A tyrosine on a helix, next to a phenylalanine and a glycine, is the landmark of this site on a family 2 glycosyl transferase from Clostridiaceae. The binder is an 86-residue minibinder. Its structures are all models, and every verdict below comes from a computed assessment of the interface, with no affinity measured.

Target sequence: MIDICALVPAHNEEDKIENTIKTIKDSKYIKEVYVIDDGSKDNTALKSGKAGAKVFKLNKNRGKGYALEYGLRKIIDKSEIIVFLDGDLEASSKDIDNLIEPVLKNECDVTIAKFARTKKKGGFGLVKSLAKNGVKYFTDQEIDCTLSGQRAYKTEVLRSIQDIPRKYGVEVGMTIDILKLGFIIKEIEVEMGHRESGRNFKGFIHRGKQFYQILWILIQKGLGWEI

Starting binder: GLRPIAAAFSNPSYSPEDYRSYSYSLSYDSSSDRYRLRATKDGSSSDYYIDPDNVEKFTDDDGNEIVVVEGGDDDNEFIFVFMQVD

Predicted complex (target, then binder):
């Protein structure tokens, strides 16, 4: 049997983390859930433990990229497949299983969750375009959901890139590194548990910082821009 | 002051050469409670007024103060990134 575990970065997610962990534990494949509490000021760590996750708590907020790298170093030897899932996940356990299965069946090395079509012009698409075009520029491959944080990896892929430093743009930077090493990525359409009431305002507040972070990682990888 | 360090545009007719032909500045107008994005070329200026809700300020991991301005409509979106310099 192949051991599979989830790595969940979280910061101030006390309202959602318990349901996220319960959904992950309902997966027929995931053996263990590891939460990296990125310096939360609320009850995120406590609720994570009560829901059955193993929790590593950072003493301050260091960012999603740091939290993932920290957690990966703790668990890199504990499973053959590691699934990255956000602490505010709105998905079913079947969605999680569908993400894992292609990797488990050795059809690819990495899967990326691709959510069902919603609105094409909701919010500013420039962040998504920057990410997609950046990956295309460095790898000559198109990944539509480059910014998706829900991913399943063969652990060997993660070992191959674990020493490449990243501050920002974890999804974009990892995608470029993985593809450059010749690994196979598949995008898997999953149903995020949806209500079509629209996304809350947090997405638009986040987008400017997200754009800057992606730009920074592309510059670091040698995109030839003058600043 | 704020130095422009990057820009992106959704309009495919707008090119990097067009971006580089202009000088961009950002200032806050307290009387209107709006940010003014000023594009200058050959001494002529155009002003775009930006709602504070479309301006995001933060400090990056290296301690740089960053201001990101978003605007435009669905067919002509733009993003500008400014860095505070001494």
């Amino acid at each position: 049997m192949i051991d599979i575990c989830a790595l969940v970065p979280a910061h101030n997610e006390e309202d959602k983390i318990e349901n996220t962990i319960k959904t992950i534990k309902d997966s027929k494949y995931i053996k263990e859930v590891y939460v990296i509490d990125d310096g939360s000021k609320d009850n995120t760590a406590l609720k994570s433990g009560k829901a059955g996750a193993k929790v590593f708590k950072l003493n301050k907020n260091r960012g999603k990229g740091y939290a993932l790298e920290y957690g990966l170093r703790k668990i890199i030897d504990k499973s053959e497949i590691i699934v990255f899932l956000d602490g505010d996940l709105e998905a079913s356990s079947k969605d999680i299983d569908n993400l894992i299965e292609p990797v488990l069946k050795n059809e690819c090395d990495v899967t990326i969750a691709k959510f069902a079509r919603t609105k094409k012009k909701g919010g500013f698409g420039l962040v998504k375009s920057l990410a997609k075009n950046g990956v295309k520029y460095f790898t000559d491959q198109e990944i539509d959901c480059t910014l998706s944080g829900q991913r399943a990896y063969k652990t060997e892929v993660l070992r191959s890139i674990q020493d490449i430093p990243r501050k920002y743009g974890v999804e974009v930077g990892m995608t470029i590194d993985i593809l450059k090493l010749g690994f196979i990525i598949k995008e898997i359409e999953v149903e995020m548990g949806h209500r079509e009431s629209g996304r809350n305002f947090k997405g638009f507040i986040h987008r400017g910082k997200q754009f800057y972070q992606i730009l920074w990682i592309l510059i670091q990888k040698g995109l030839g821009w003058e600043i | 002051g704020l130095r422009p360090i990057a820009a992106a545009f959704s309009n495919p007719s707008y090119s990097p050469e067009d971006y580089r032909s202009y000088s961009y500045s950002l200032s806050y107008d307290s009387s209107s409670d709006r940010y003014r994005l000023r594009a200058t070329k050959d001494g002529s200026s155009s002003d775009y007024y930006i709602d504070p809700d479309n301006v995001e300020k933060f400090t990056d991991d290296d301690g740089n103060e960053i201001v990101v301005v978003e605007g435009g409509d669905d067919d002509n979106e733009f993003i500008f990134v400014f860095m505070q310099v001494d």

Residues numbered above 100 belong to the target, and all the others to the binder. That tyrosine is Y212, and at the start F58, D60, I66 and V81 gather around it. A8 and I79 lie against L126 and F211, E77 touches L126, and V68 covers G208. Each design is made from, and compared with, the best one so far, which I call the template.

D53Q, D60E and E70A together give a large predicted gain. Q53 rests on I205, where the aspartate had no steady contact. E60 keeps the hydrogen bond and packing with Y212 and, being longer, also forms a salt bridge with K167. A70, like the glutamate before it, only grazes R207 and G208. The pose shifts, so that E77 hydrogen-bonds to the L126 backbone and E56 gives up its bond to the G208 backbone while settling against K209. This design can't apportion the credit, and all three mutations go into the template.

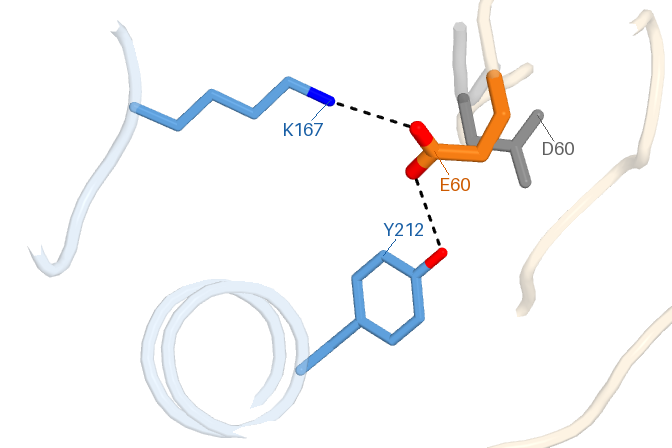
D60E beside K167 and Y212, with the old binder overlaid on the new pose; old side chains are gray, new ones orange and target residues blue. These views use one predicted model apiece and draw its polar contacts as dashes; the text follows the consensus of the predictions, so the two can differ.

F78V is a poorer predicted binder. Either side chain only brushes L126, and D61 even picks up a salt bridge with K167, so the contacts don't explain it. The ring may help support the binder's own fold.

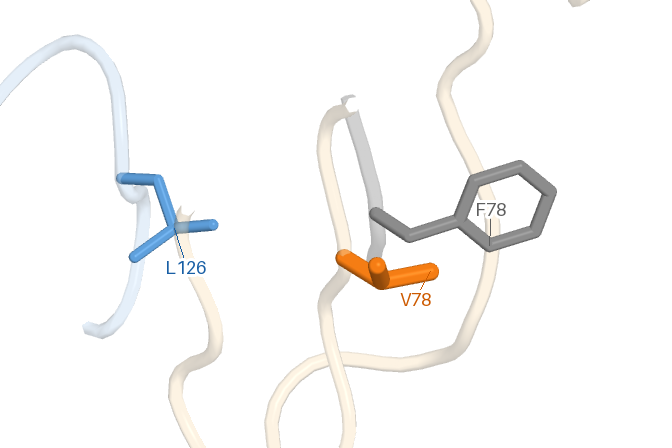
F78V near target L126.

Combining Q53N, E56I and I66N brings a large predicted loss, with no reliable binding pose. In the template, Q53 lies on I205, I66 lies on Y212, and E56 hydrogen-bonds to H206 and the K209 backbone. An isoleucine side chain can't make those bonds, and asparagine is a polar substitute for I66. Any of the three could contribute.

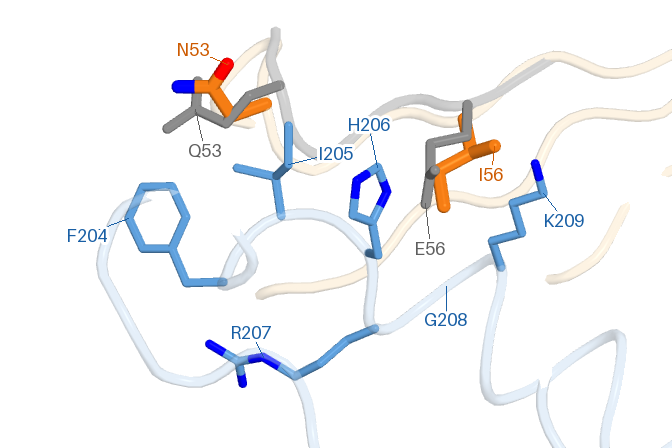
E56I and Q53N overlaid on the template's pose, with target residues F204 through K209.

E60F, F78M and I79L make a much poorer predicted binder, which the model can't place with confidence. Phenylalanine can supply neither E60's salt bridge to K167 nor its hydrogen bond to Y212. The other mutations reshape the side chain sitting on L126 and F211 and replace its aromatic neighbor, so the causes are entangled.

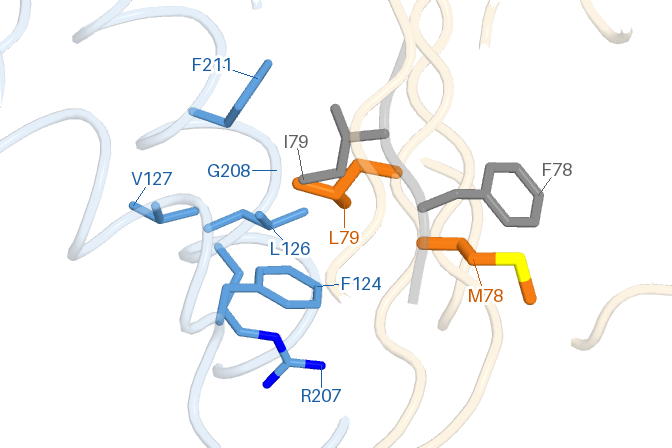
I79L and F78M with target residues including L126, V127 and F211.

With I5L, S10F and E77W, the predicted loss is large and the pose uncertain. The template has I5 against W225, S10 just reaching L126, and E77 lying along G125 and L126 with a bond to the L126 backbone. Tryptophan removes that carboxylate and adds bulk, though the other mutations may matter too.

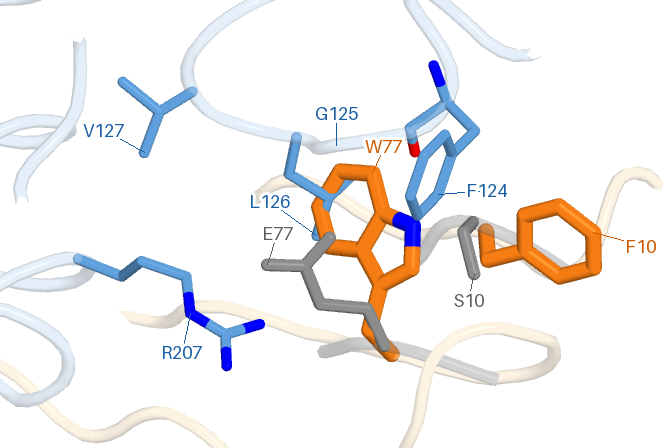
E77W and S10F overlaid on the template's pose, near target F124 through V127 and R207.

The design carrying Q53E, N54S and E56R is a far poorer predicted binder and has no dependable pose. N54 hardly meets F204 and I205, while Q53 does rest on I205. E56R swaps the hydrogen-bond acceptor at H206 and K209 for a positive charge near R207 and K209. Repulsion is plausible, but that mutation isn't isolated.

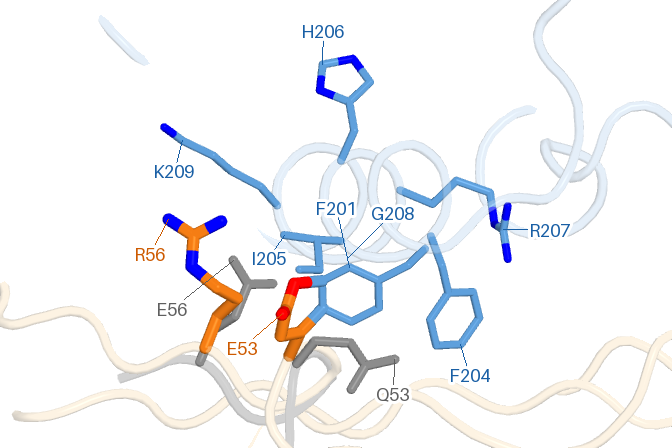
E56R and Q53E with target F201 and F204 through K209.

F58Y on its own is a predicted loss. Phenylalanine lies against both K209 and Y212, whereas tyrosine keeps only K209, and E56 also stops packing on that lysine. The added hydroxyl seems to pull the ring away from Y212.

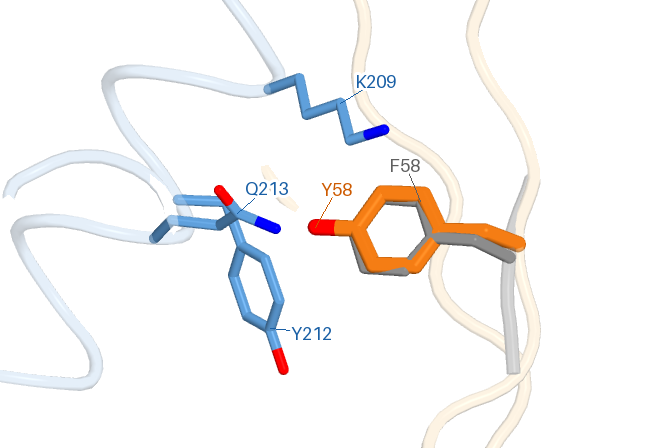
F58Y beside target K209, Y212 and Q213.

E77L produces a large predicted loss and leaves the binder without a convincing pose. Leucine might look like a natural partner for L126, but its side chain can't hydrogen-bond to that residue's backbone as glutamate does. This suggests the loop needs a polar partner here.

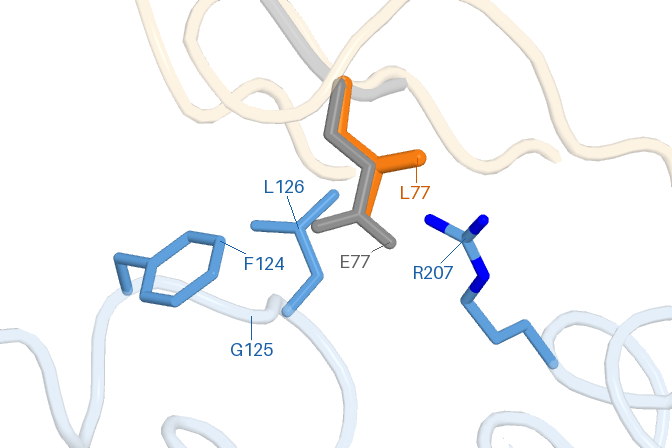
E77L overlaid on the template's pose, with target F124, G125, L126 and R207.

I79L, this time alone, is a much poorer predicted binder, again with no trustworthy pose. The template's isoleucine sits against L126 and F211. Leucine is the same size and similarly hydrophobic, so shape is the likely issue: isoleucine branches closer to the backbone, which suits a strand and may fit this patch better. This mutation could be enough to account for the earlier triple that contained it.

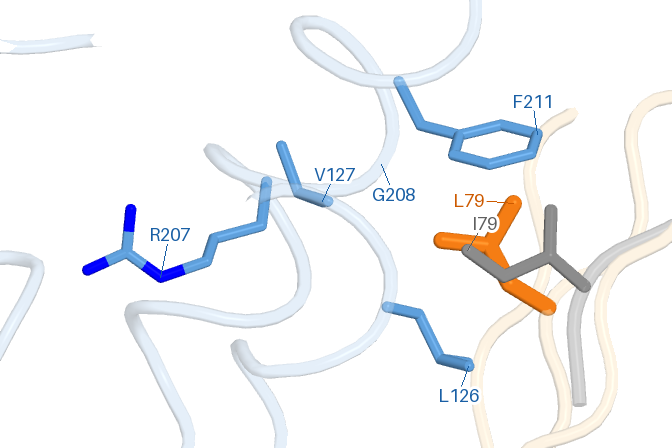
I79L among target L126, V127, R207, G208 and F211.

F9Y comes out as a predicted loss. Both rings make only glancing contact with L126. Elsewhere, A70 gains contact with R207 and D74 with K121, while E56 loses its packing on K209. These scattered changes offer no clear explanation.

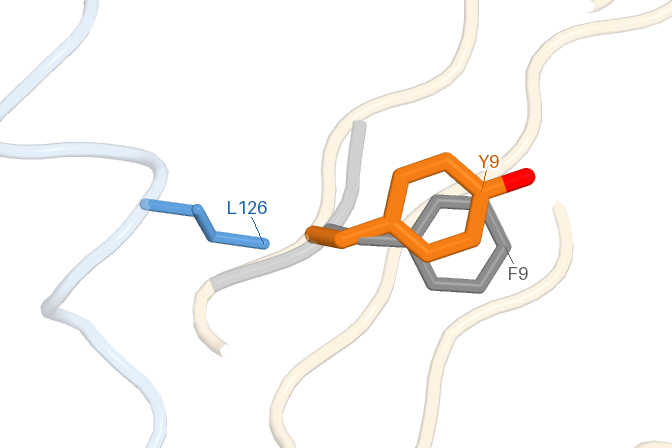
F9Y near target L126.

Shortening the acid with E77D gives a poorer predicted binder. Aspartate still touches L126 and forms a salt bridge with R207, but it loses G125 and the bond to the L126 backbone. A70 also meets R207, and the E60 salt bridge to K167 disappears. Keeping the charge appears to soften the loss compared with leucine, while glutamate's extra reach still matters.

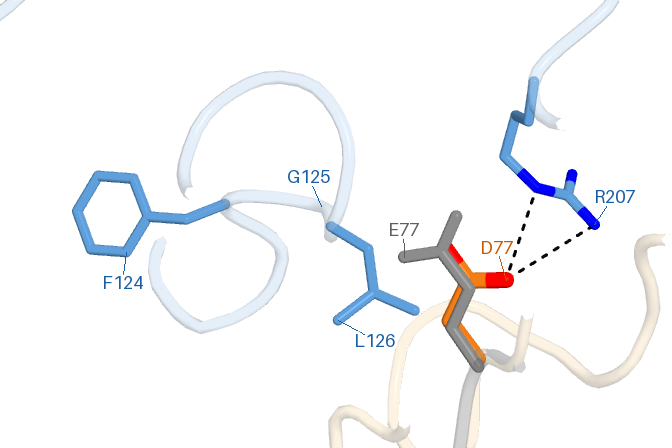
E77D with target F124, G125, L126 and R207.

I5R, N54D and E60A add up to a large predicted loss, and no pose can be assigned confidently. Arginine replaces the hydrophobic side chain on W225, and alanine can't reproduce E60's polar bonds to K167 and Y212. N54 had little contact to lose, but its share can't be separated from the others.

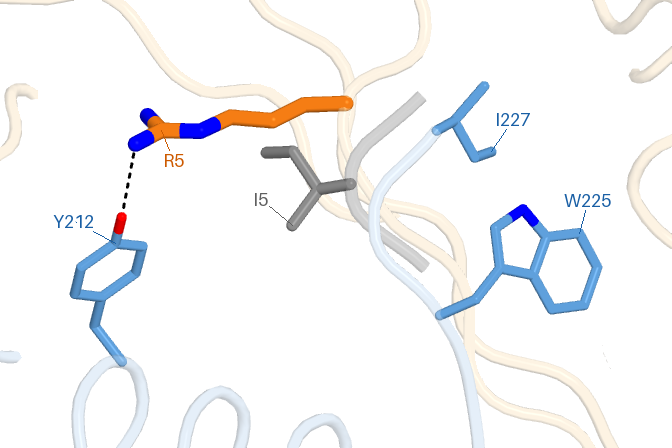
I5R near target Y212, W225 and I227.

E77V is a far poorer predicted binder, with its placement unresolved. Valine generally suits strands, yet it is short and has no carboxylate to offer the L126 backbone. As with leucine, losing the acidic group is the likely problem.

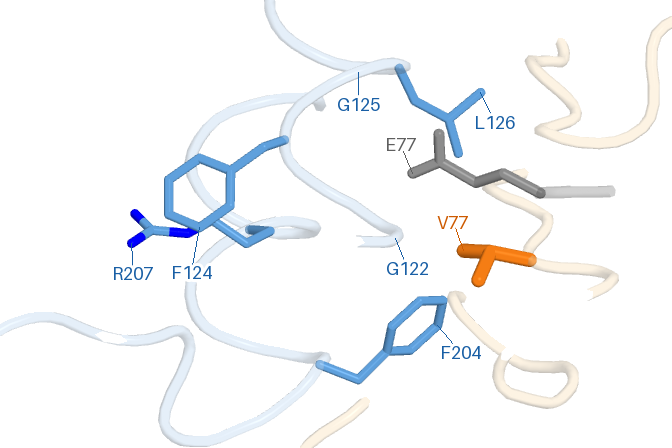
E77V with target residues including G125, L126 and R207.

F78Y results in a predicted loss. Tyrosine skims L126 just as phenylalanine does, and the contacts give no reason for the difference. Since valine also does worse here, the position may need phenylalanine's particular fit within the binder.

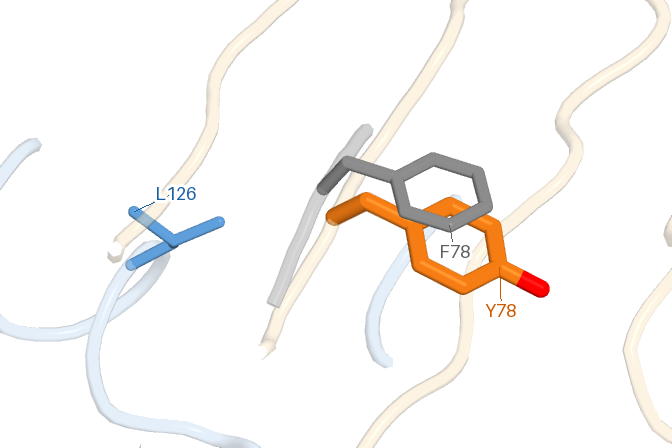
F78Y near target L126.

Restoring the original glutamate with A70E causes a large predicted loss. Where alanine scarcely touches the target, E70 packs against R207 and forms a salt bridge with it. P4 also gains I227, and E56 gains packing and a backbone bond at G208. However, the hydrogen bonds from E60 to Y212 and from E77 to the L126 backbone both go. My reading is that the larger side chain changes how the binder sits, and that E70A contributed to the first gain. A new salt bridge needn't improve the interface as a whole.

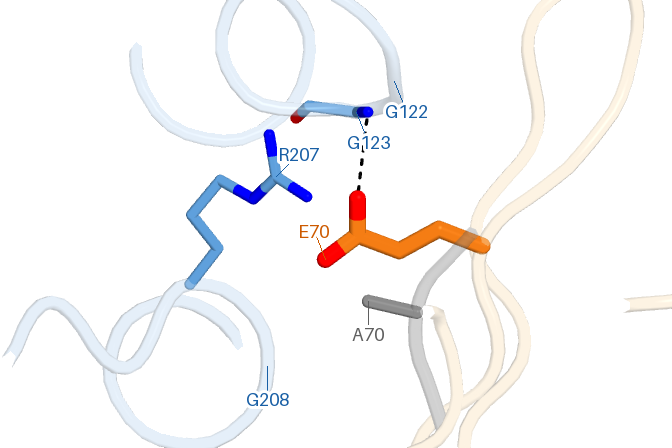
A70E with target G122, G123, R207 and G208.

V68S is a better predicted binder and becomes the template. Valine touches G208 and Y212, while serine touches only G208, and A70 now rests on R207. Meanwhile E56 loses its packing on K209, V81 loses F211, and E60 loses its hydrogen bond to Y212, so the contacts alone don't account for the gain. Perhaps a smaller residue lets the strand sit more comfortably over the helix at the glycine.

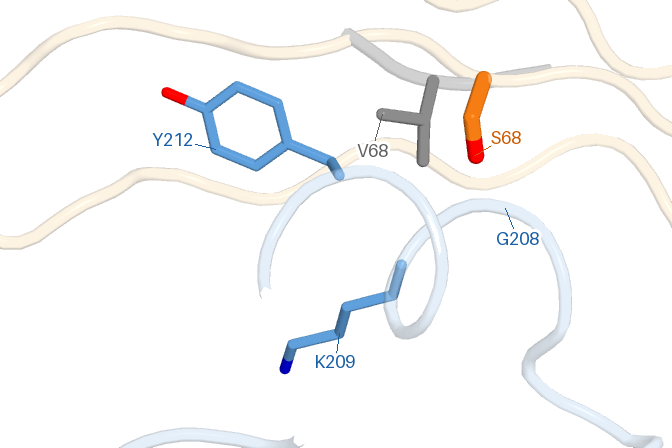
V68S beside target G208, K209 and Y212.

On that template, F9V is a predicted loss. Position 9 stays at the fringe of L126. The backbones of G71 and G72 gain hydrogen bonds to R207, and E77 gains packing on G125. At the target's C-terminus, though, I5 loses its backbone bond to W225 and its contact with I227, and R20 loses its bond to the E226 backbone. As tyrosine also does worse, F9 may help position the first strand indirectly.

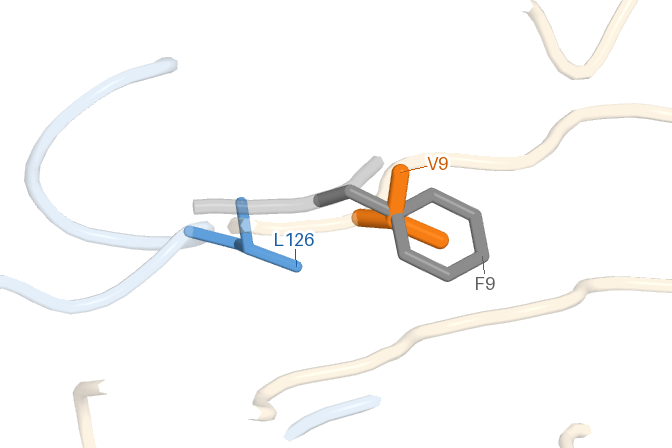
F9V near target L126.

The best design overall therefore carries D53Q, D60E, V68S and E70A. It is a far better predicted binder than the start, with a confidently modelled interface.

Final binder: GLRPIAAAFSNPSYSPEDYRSYSYSLSYDSSSDRYRLRATKDGSSSDYYIDPQNVEKFTEDDGNEIVSVAGGDDDNEFIFVFMQVD

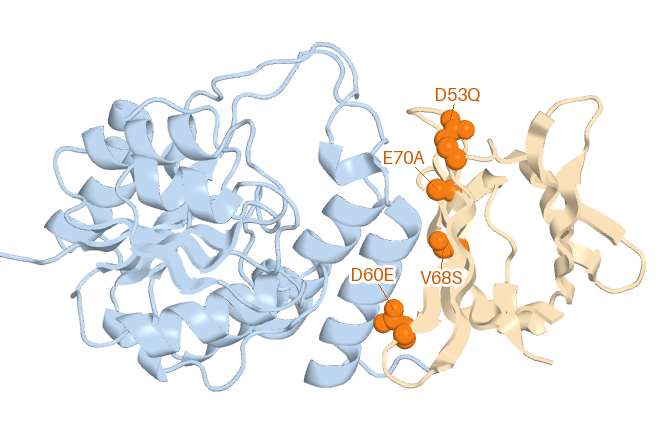
The final complex, with the target pale blue, the binder pale orange and the side chains that differ from the start as orange spheres.

The predictions favor a hydrophobic center, with I79 and A8 on L126 and F211, and F58, I66 and V81 on Y212. Exact shape counts at 79 and 58, where even leucine and tyrosine, respectively, are predicted losses.

Around that center, they favor glutamates. E77 has the strongest support, and in the final model it bonds to the G125 and L126 backbone and pairs with R207. E60 pairs with K167, and E56 bonds to H206 and the G208 and K209 backbone, though these two are only ever changed alongside other mutations. The same caveat applies to I5, which joins R3 and R20 in holding the target's C-terminus.

Facing R207 and G208, the models prefer small side chains: serine at 68 and alanine at 70. They argue against a glutamate at 70, a hydrophobic or shorter residue at 77, and valine or tyrosine in place of F9 and F78, however little those rings touch the target.